The starting design was an antibody Fv that lay across the helices of an ANTAR domain-containing protein from Streptomyces, with VH making most of the contacts and VL covering one flank. All structures and binding outcomes described here were computed, and none was measured in an experiment.

Target sequence: MEQVLESRAVIDQARGVVMVLAPCFCEQAWGLLVGVSQHCNVKLRDVAAALVATAKGQELPEGIRREWCRALRRLHALERR

Starting design: VH: EVQLLESGGGLVQPGGSLRLSCAASGFSSVPLIKAWVRQAPGKGLEWVSRIIPPFGLTHYADSVKGRFTISRDNSKNTLYLQMNSLRAEDTAVYYCAGLSLDPPEFSANNFSGLRHHWGQGTLVTVSS VL: DIQMTQSPSSLSASVGDRVTITCRASQSIYNFLAWYQQKPGKAPKLLIYKASNLQTGVPSRFSGSGSGTEFSLTISGLQPDDFATYYCQQNRGFTTTFGQGTKVEIK

Computed backbone of the complex, before any changes:
């Protein structure tokens, strides 16, 4: 129970970070987080925690960073048509 | 508290180069988006460039693409703008700007932790 | 790139007046629009983000509305401290542009 609540808190914080950095809507932020988690084969909580940690100066693991770059470029390419 | 301080402005001839610096201090959290915005004398604001440090993504306005390069030095908490092939129309006050997030006060439903930061600006004059 | 056109370019109003500044985008920017206030010799200050959200510490007399291509900033009950130039900024995707600005002068 407590680990599930902590995971939801950090995931919710990460969704907020994505909404600002992309930028994007809340629903898109969820999809981006899940997509990065799936492509990296890393648990969603760990992807979220890594992203939130960047607000305190930590760097993203290189594989996760590359997947974020790819995901964001794809998002904005679709919005351009 | 949080301070951004630009430096490196001055007088330069057309075709010349100049490197601007933006030193950051007083942050309890690191800015996740850093940018340069300029304002020609008596004119409006013009976005120049930004970097999204978590992802290493950089972007430029068409007016400066190919001539300006944004970069950062994490060890010095400093943002740079390398300006090459300068033109008279690049004459402006250059502002450093940053966007930071405080996760304890920030989430998908609570943006109270969102902070915007601006420096005082540094003047670049491109003239013969 | 997305062009942002503000109107009017300038206006004069009295303390207590309600003023509205508009901003039009050349294509849809959804709600990814911010409003800034700038006083002479000072750096800009964020007022509104995501079209209608009031930034912390900004007086409630400021409000924003709109979506898609048409947006407004309204100041209800203009105060002497509101002498400034106001800019809209689109923030759709990775590039961003400002409107040309609206100067608000108090009679």
């Amino acid at each position: 129970m407590e680990q599930v609540l902590e995971s939801r808190a950090v995931i919710d914080q990460a969704r907020g970070v994505v909404m600002v950095l992309a930028p994007c809507f809340c629903e898109q932020a969820w999809g981006l987080l899940v997509g990065v988690s799936q492509h990296c084969n890393v648990k969603l909580r760990d992807v979220a925690a890594a992203l939130v940690a960047t607000a305190k100066g930590q760097e993203l693991p290189e594989g996760i960073r590359r997947e974020w770059c790819r995901a964001l470029r794809r998002l904005h390419a679709l919005e351009r048509r | 508290e949080v301070q951004l301080l630009e430096s490196g402005g001055g007088l330069v001839q057309p075709g010349g180069s100049l490197r601007l610096s933006c030193a950051a201090s007083g942050f309890s959290s690191v800015p996740l988006i850093k940018a340069w915005v300029r304002q020609a004398p008596g004119k409006g604001l013009e976005w120049v460039s930004r970097i999204i440090p978590p992802f290493g993504l950089t972007h430029y306005a068409d007016s400066v693409k190919g001539r300006f390069t944004i970069s950062r030095d994490n060890s010095k908490n400093t943002l740079y703008l390398q300006m090459n092939s300068l033109r008279a129309e690049d004459t402006a006050v250059y502002y450093c700007a940053g966007l930071s997030l405080d996760p304890p006060e920030f989430s998908a439903n609570n943006f109270s932790g969102l902070r915007h930061h601006w420096g005082q600006g540094t003047l670049v004059t491109v003239s013969s | 790139d997305i062009q942002m056109t503000q109107s009017p370019s300038s206006l004069s109003a009295s303390v207590g007046d309600r003023v509205t500044i508009t901003c039009r985008a050349s294509q849809s920017i959804y709600n990814f629009l911010a409003w800034y206030q700038q006083k002479p010799g000072k750096a800009p200050k964020l007022l509104i983000y995501k079209a209608s959200n009031l930034q912390t510490g900004v007086p409630s007399r400021f409000s924003g509305s709109g979506s898609g291509t048409e947006f407004s900033l309204t100041i209800s009950g203009l105060q002497p401290d509101d002498f400034a130039t106001y800019y809209c900024q689109q923030n759709r995707g990775f590039t961003t542009t400002f409107g040309q600005g609206t100067k608000v002068e108090i009679k």

Residues are numbered sequentially along each chain, without an antibody numbering scheme. CDR-H3 followed the target helix from D12 to V20, while CDR-H1 rested near target T54 and A55. From CDR-H2, VH F55 reached into a hydrophobic patch formed by target L21, L51, L60, W68 and L72. VL met the target loop from P23 to F25 and the helix bearing H76 and E79.

The first variant, VH S28T in CDR-H1, left predicted binding about the same. Serine only grazed target K56, and threonine did likewise. The added methyl group apparently had little to engage, and the starting design remained the running best.

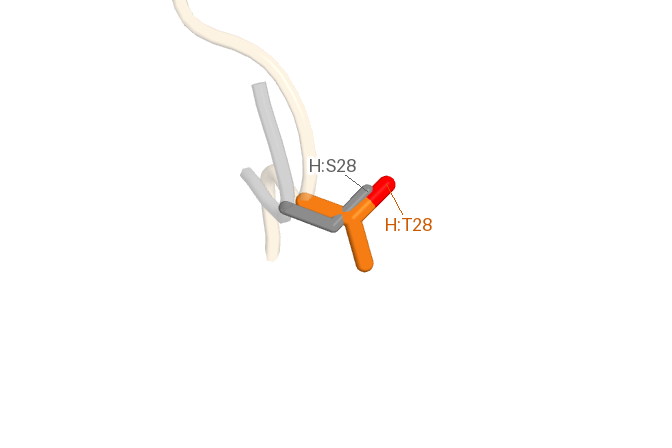
VH S28T is shown with no target residue near enough to draw; in the close-ups, the old side chain is gray, the new one orange and target residues blue. The close-ups each come from a single predicted structure, whose polar contacts are dashed; the discussion ignores those that don't recur across predictions.

Next door, VH S29Y made predicted binding stronger. Serine had just brushed target A55, whereas tyrosine lay against both A55 and K56. An aromatic ring can cover an alanine methyl group and the hydrocarbon stem of a lysine, so the gain plausibly came from burying more surface at this helix end. This variant became the running best.

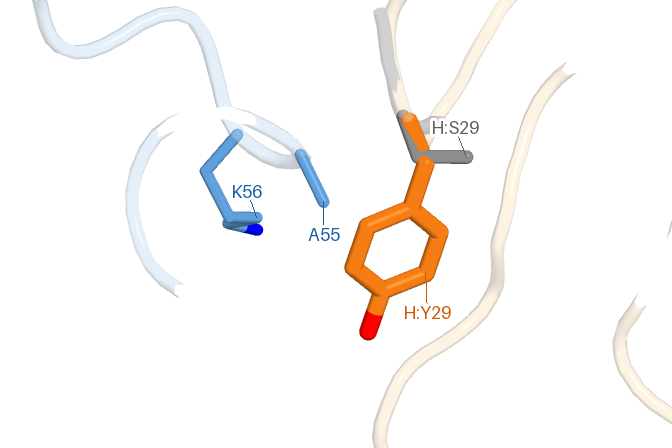
VH S29Y is shown with target A55 and K56.

Predicted binding was weaker when VH L99T and VH A108L were combined in CDR-H3. The smaller, more polar threonine kept little of leucine's contact with target V20. Leucine at 108 still met target R15 and reached M19, but the backbone hydrogen bond that alanine had made with D12 disappeared. Hydrogen bonds from VH S107 to target D12 and from VH V30 to target A55 also went. Either edit could have been responsible, and neither was kept.

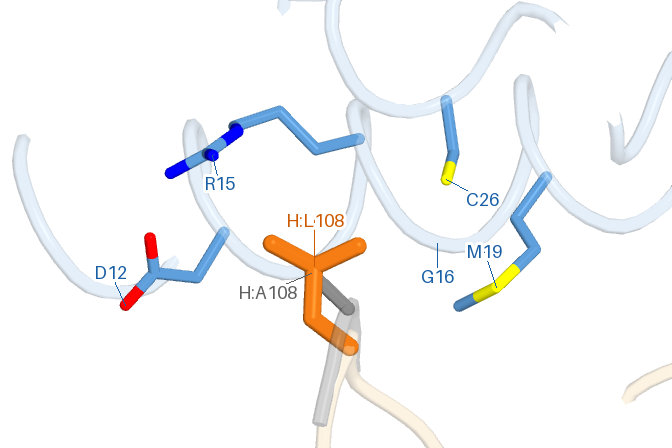
VH A108L is shown with target D12, R15, G16, M19 and C26.

VH A108Y, made alone, also gave weaker predicted binding. Tyrosine preserved the backbone bond to target D12 and the contact with R15, and added contacts with D12 and C26. Its neighbor VH S107, however, lost its hydrogen bond to D12. A bulky side chain may have disturbed how this stretch of loop sat on the helix, despite touching more of the target.

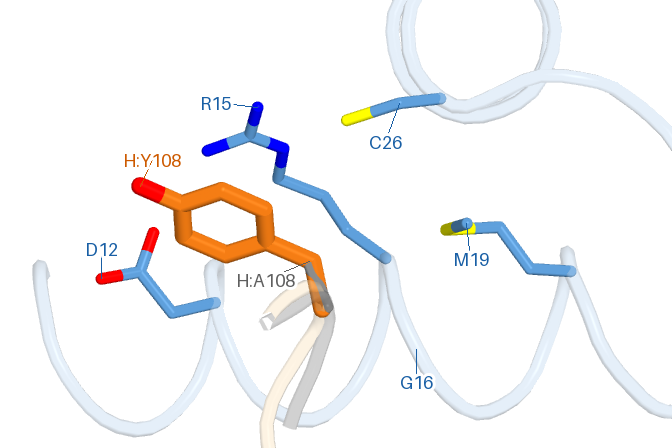
VH A108Y is shown with target D12, R15, G16, M19 and C26.

With VH I52L in CDR-H2, predicted binding was essentially unchanged. Isoleucine had rested against target L21, and its isomer only skimmed that residue, while VH L57 picked up a contact with target R73. The small loss and gain may have offset each other. The running best kept isoleucine.

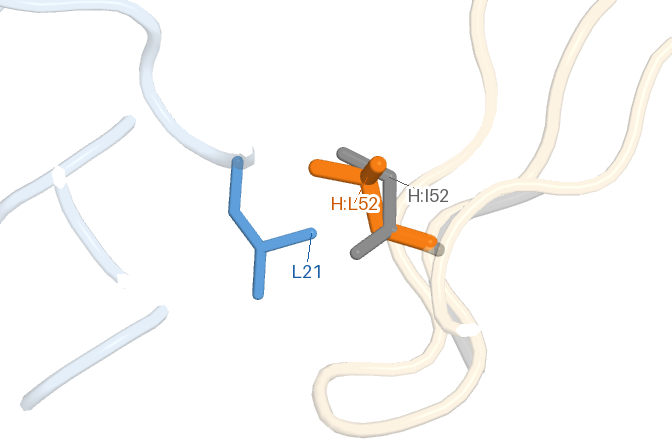
VH I52L is shown with target L21.

Pairing VH N109G in CDR-H3 with VL F32M in CDR-L1 weakened predicted binding. Glycine gave up only asparagine's marginal contact with target D12. The VL change was more visible: phenylalanine had spanned target P23, C24 and F25, while methionine retained only P23. The hydrogen bond from VL R92 to target E79 was lost too, as was the contact of VH L99 with target V20. A flat ring probably suited this target loop better than a flexible chain, though the edits were not separated. Both were dropped.

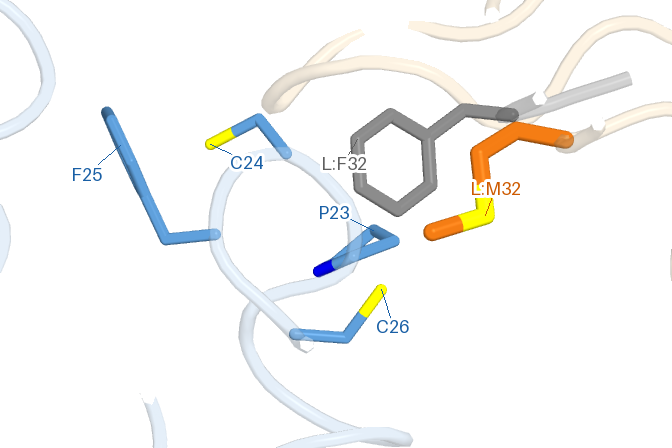
VL F32M is shown with target P23, C24, F25 and C26.

The combination of VH A108L and VL Y30P was predicted to bind more weakly. This time leucine kept the backbone bond to target D12 while contacting R15 and M19, but VH S107 again lost its hydrogen bond to D12. In CDR-L1, proline abandoned tyrosine's contact with target F25. VL F32 also slipped from F25 toward C26, and VL R92 let go of E79. Uncovering the target's aromatic ring could have been costly, but so could the extra bulk at VH 108. The running best stood.

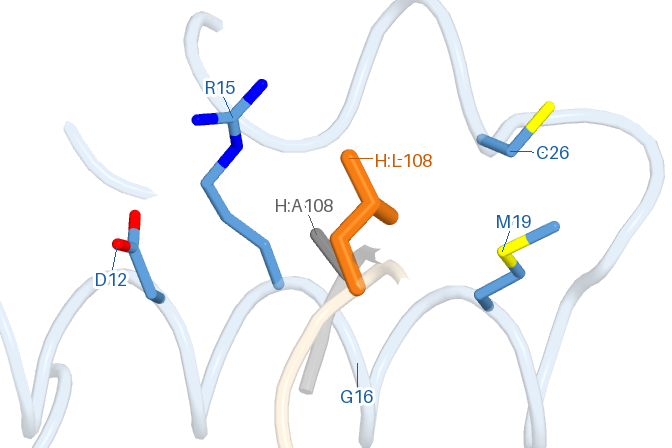
VH A108L is shown with target D12, R15, G16, M19 and C26.

VH L57M in CDR-H2, together with VH P103L in CDR-H3, strengthened predicted binding. Methionine touched target C69 and L72, as leucine had in the running best. Leucine at 103 likewise kept proline's contacts with target V52 and A55 and its backbone hydrogen bond to Q13. Since the partners were unchanged, the contacts did not explain the gain. A closer hydrophobic fit or a less constrained loop was possible, but neither edit could be credited alone. Both joined VH Y29 in the new running best.

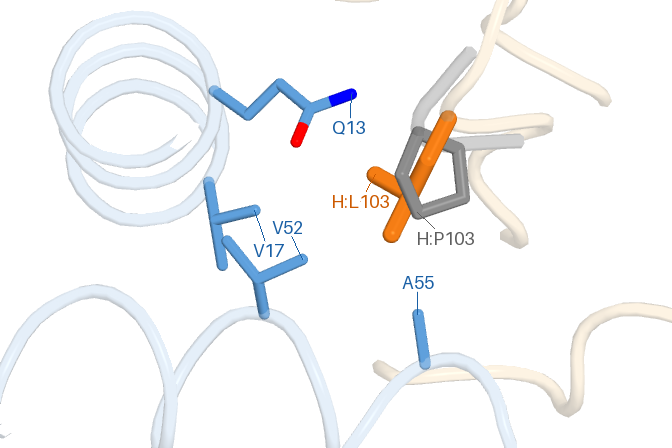
VH P103L is shown with target Q13, V17, V52 and A55.

Predicted binding became much weaker with VH F106R in CDR-H3. Phenylalanine had covered target G16, V17 and V20, where glycine's lack of a side chain leaves room for a ring beside the valines. Arginine found no lasting partner, and the neighboring VH S107 and A108 lost their hold on target D12 and R15. The ring appeared to anchor this whole segment, a role poorly suited to a charged group that is costly to bury. The edit was discarded.

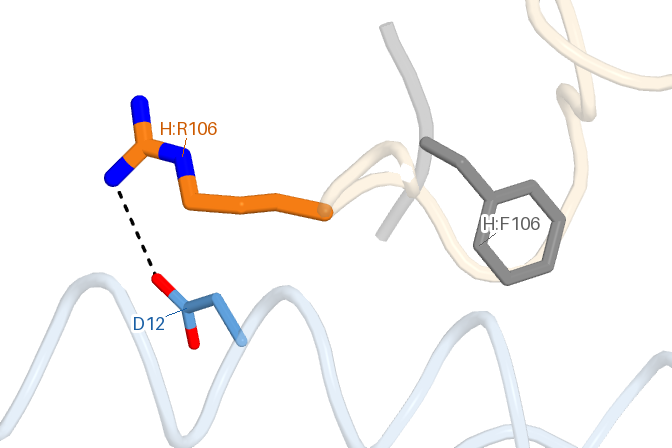
VH F106R is shown with target D12, with the old binder superimposed on the new pose.

VH S28T, now made on the updated running best, again had no clear effect on predicted binding. Serine and threonine both stayed at the fringe of target A55 and K56, and serine was retained.

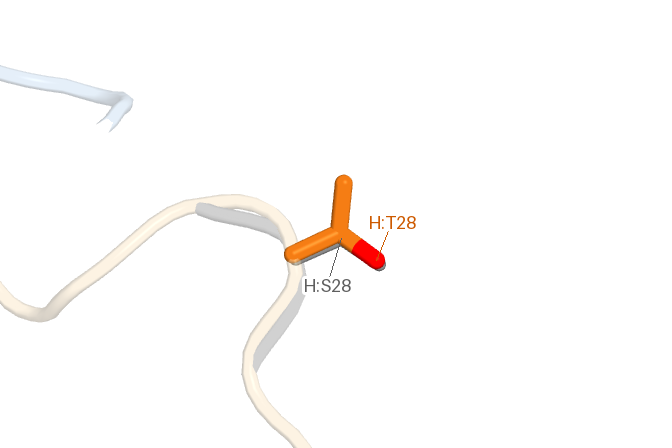
VH S28T is shown with no target residue within drawing range.

In CDR-L3, VL R92G left predicted binding far weaker. Arginine had donated a hydrogen bond to the backbone of target E79, near the end of a helix, where a positive group is often well accommodated. Glycine instead formed a backbone bond with target C24. Contacts shifted in VH as well, with L99 leaving target V20 and L101 moving from target V17 to A55. This suggested that arginine helped position the whole Fv, and it stayed in the running best.

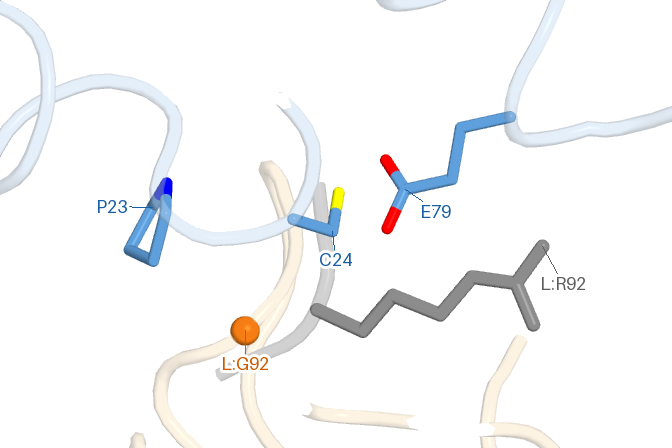
VL R92G is shown with target P23, C24 and E79.

A variant carrying VH Y29N and VL F94W had weaker predicted binding. Asparagine traded tyrosine's broad contact with target A55 and K56 for a hydrogen bond to K56. In CDR-L3, tryptophan met target L72 and H76 just as phenylalanine had. Losing the VH ring was a plausible cause, given the earlier gain from tyrosine, but the larger VL ring might also have shifted the fit. Neither edit was carried forward.

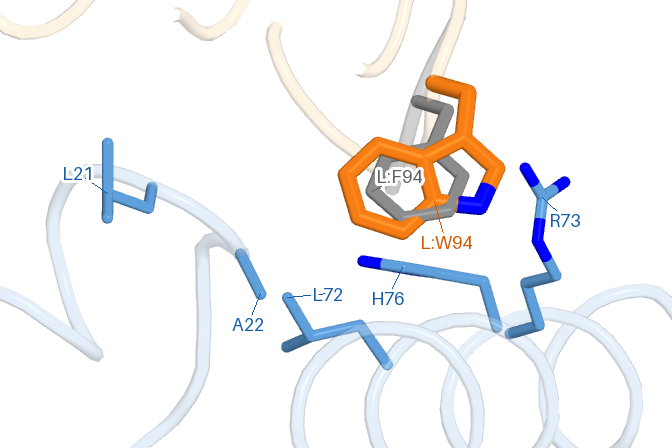
VL F94W is shown with target L21, A22, L72, R73 and H76.

Changing CDR-H3 by VH L99I and VH F106A weakened predicted binding. Isoleucine scarcely reached target V20, which leucine had met well, and alanine lost the ring's contacts with target G16, V17 and V20. As with arginine at 106, VH S107 and A108 came away from target D12. That recurrence pointed to the missing ring, rather than charge alone, although isoleucine may have contributed. The running best was unchanged.

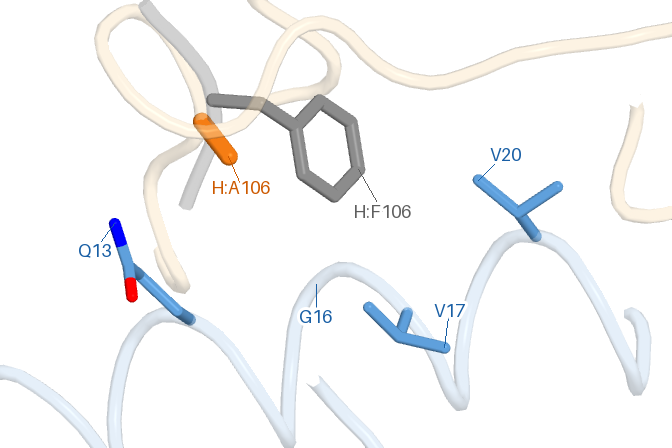
VH F106A is shown with target Q13, G16, V17 and V20.

For VH L32Y with VH L103D, predicted binding was weaker. In CDR-H1, tyrosine kept leucine's contacts with target T54 and A55, reached L21, and added hydrogen bonds to T54 and the A55 backbone. Aspartate at 103, however, lost leucine's contacts with target V52 and A55 and its backbone bond to Q13. VH Y29 also left the target, and VH V30 lost its bond to A55. The carboxylate may have been unwelcome on a nonpolar surface, or the new ring may have displaced its neighbors. Both edits were set aside.

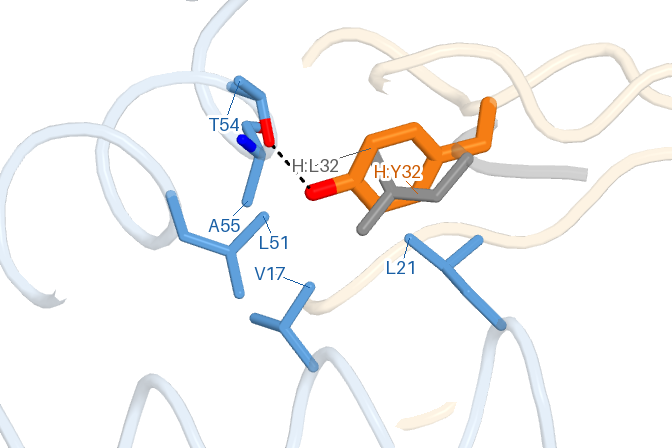
VH L32Y is shown with target V17, L21, L51, T54 and A55.

VL R92T produced much weaker predicted binding. Like glycine, threonine exchanged the hydrogen bond to target E79 for a backbone bond to C24, and VH L99 and L101 shifted in the same way. Glycine's flexibility was therefore unlikely to be the whole explanation for the earlier result. Both replacements lacked arginine's reach and charge, and this edit was not kept either.

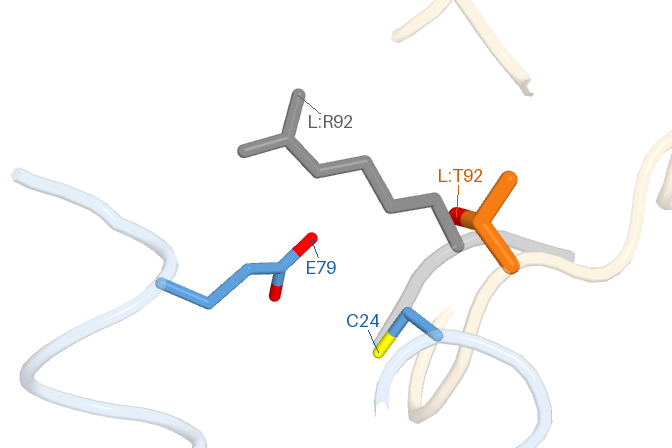
VL R92T is shown with target C24 and E79.

The best design overall carried VH S29Y, L57M and P103L. It had stronger predicted binding than the start and a confidently modelled interface.

Final design: VH: EVQLLESGGGLVQPGGSLRLSCAASGFSYVPLIKAWVRQAPGKGLEWVSRIIPPFGMTHYADSVKGRFTISRDNSKNTLYLQMNSLRAEDTAVYYCAGLSLDLPEFSANNFSGLRHHWGQGTLVTVSS VL: DIQMTQSPSSLSASVGDRVTITCRASQSIYNFLAWYQQKPGKAPKLLIYKASNLQTGVPSRFSGSGSGTEFSLTISGLQPDDFATYYCQQNRGFTTTFGQGTKVEIK

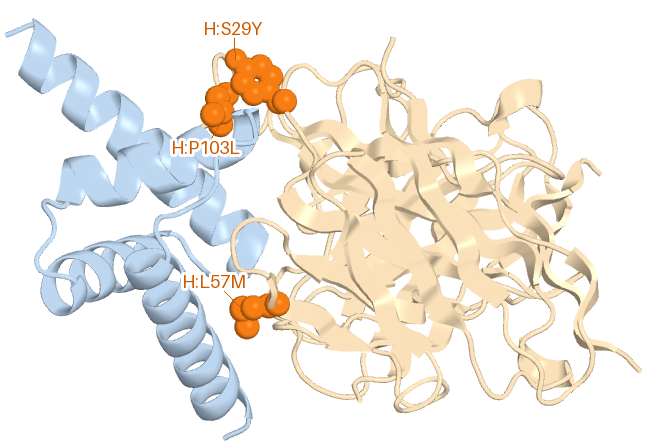
The whole final complex is shown with the target in pale blue, the binder in pale orange and the side chains that differ from the start as orange spheres.

For this target, the predictions favored hydrophobic coverage held in place by well-positioned hydrogen bonds. The clearest preferences were an aromatic ring at VH 106 over target G16, V17 and V20, and a long, positive side chain at VL 92 reaching the target E79 backbone. Tyrosine at VH 29 suited target A55 and K56, and a small alanine suited VH 108 beside target D12.

Evidence from paired edits was less direct, but favored leucine at VH 99 and 103, methionine at VH 57, and aromatic rings at VL 30 and 32 against the target loop around F25. VH F55 occupied the hydrophobic patch in the final design, although no variant tested it. The conservative swaps at VH 28 and 52 made little difference.

The predictions argued against removing the anchoring rings, shortening VL 92, enlarging VH 108 or placing charges on the nonpolar surfaces beneath VH 103 and 106. New contacts often came with losses elsewhere, so the favored edits were those that added or refined coverage while leaving the main anchors in place.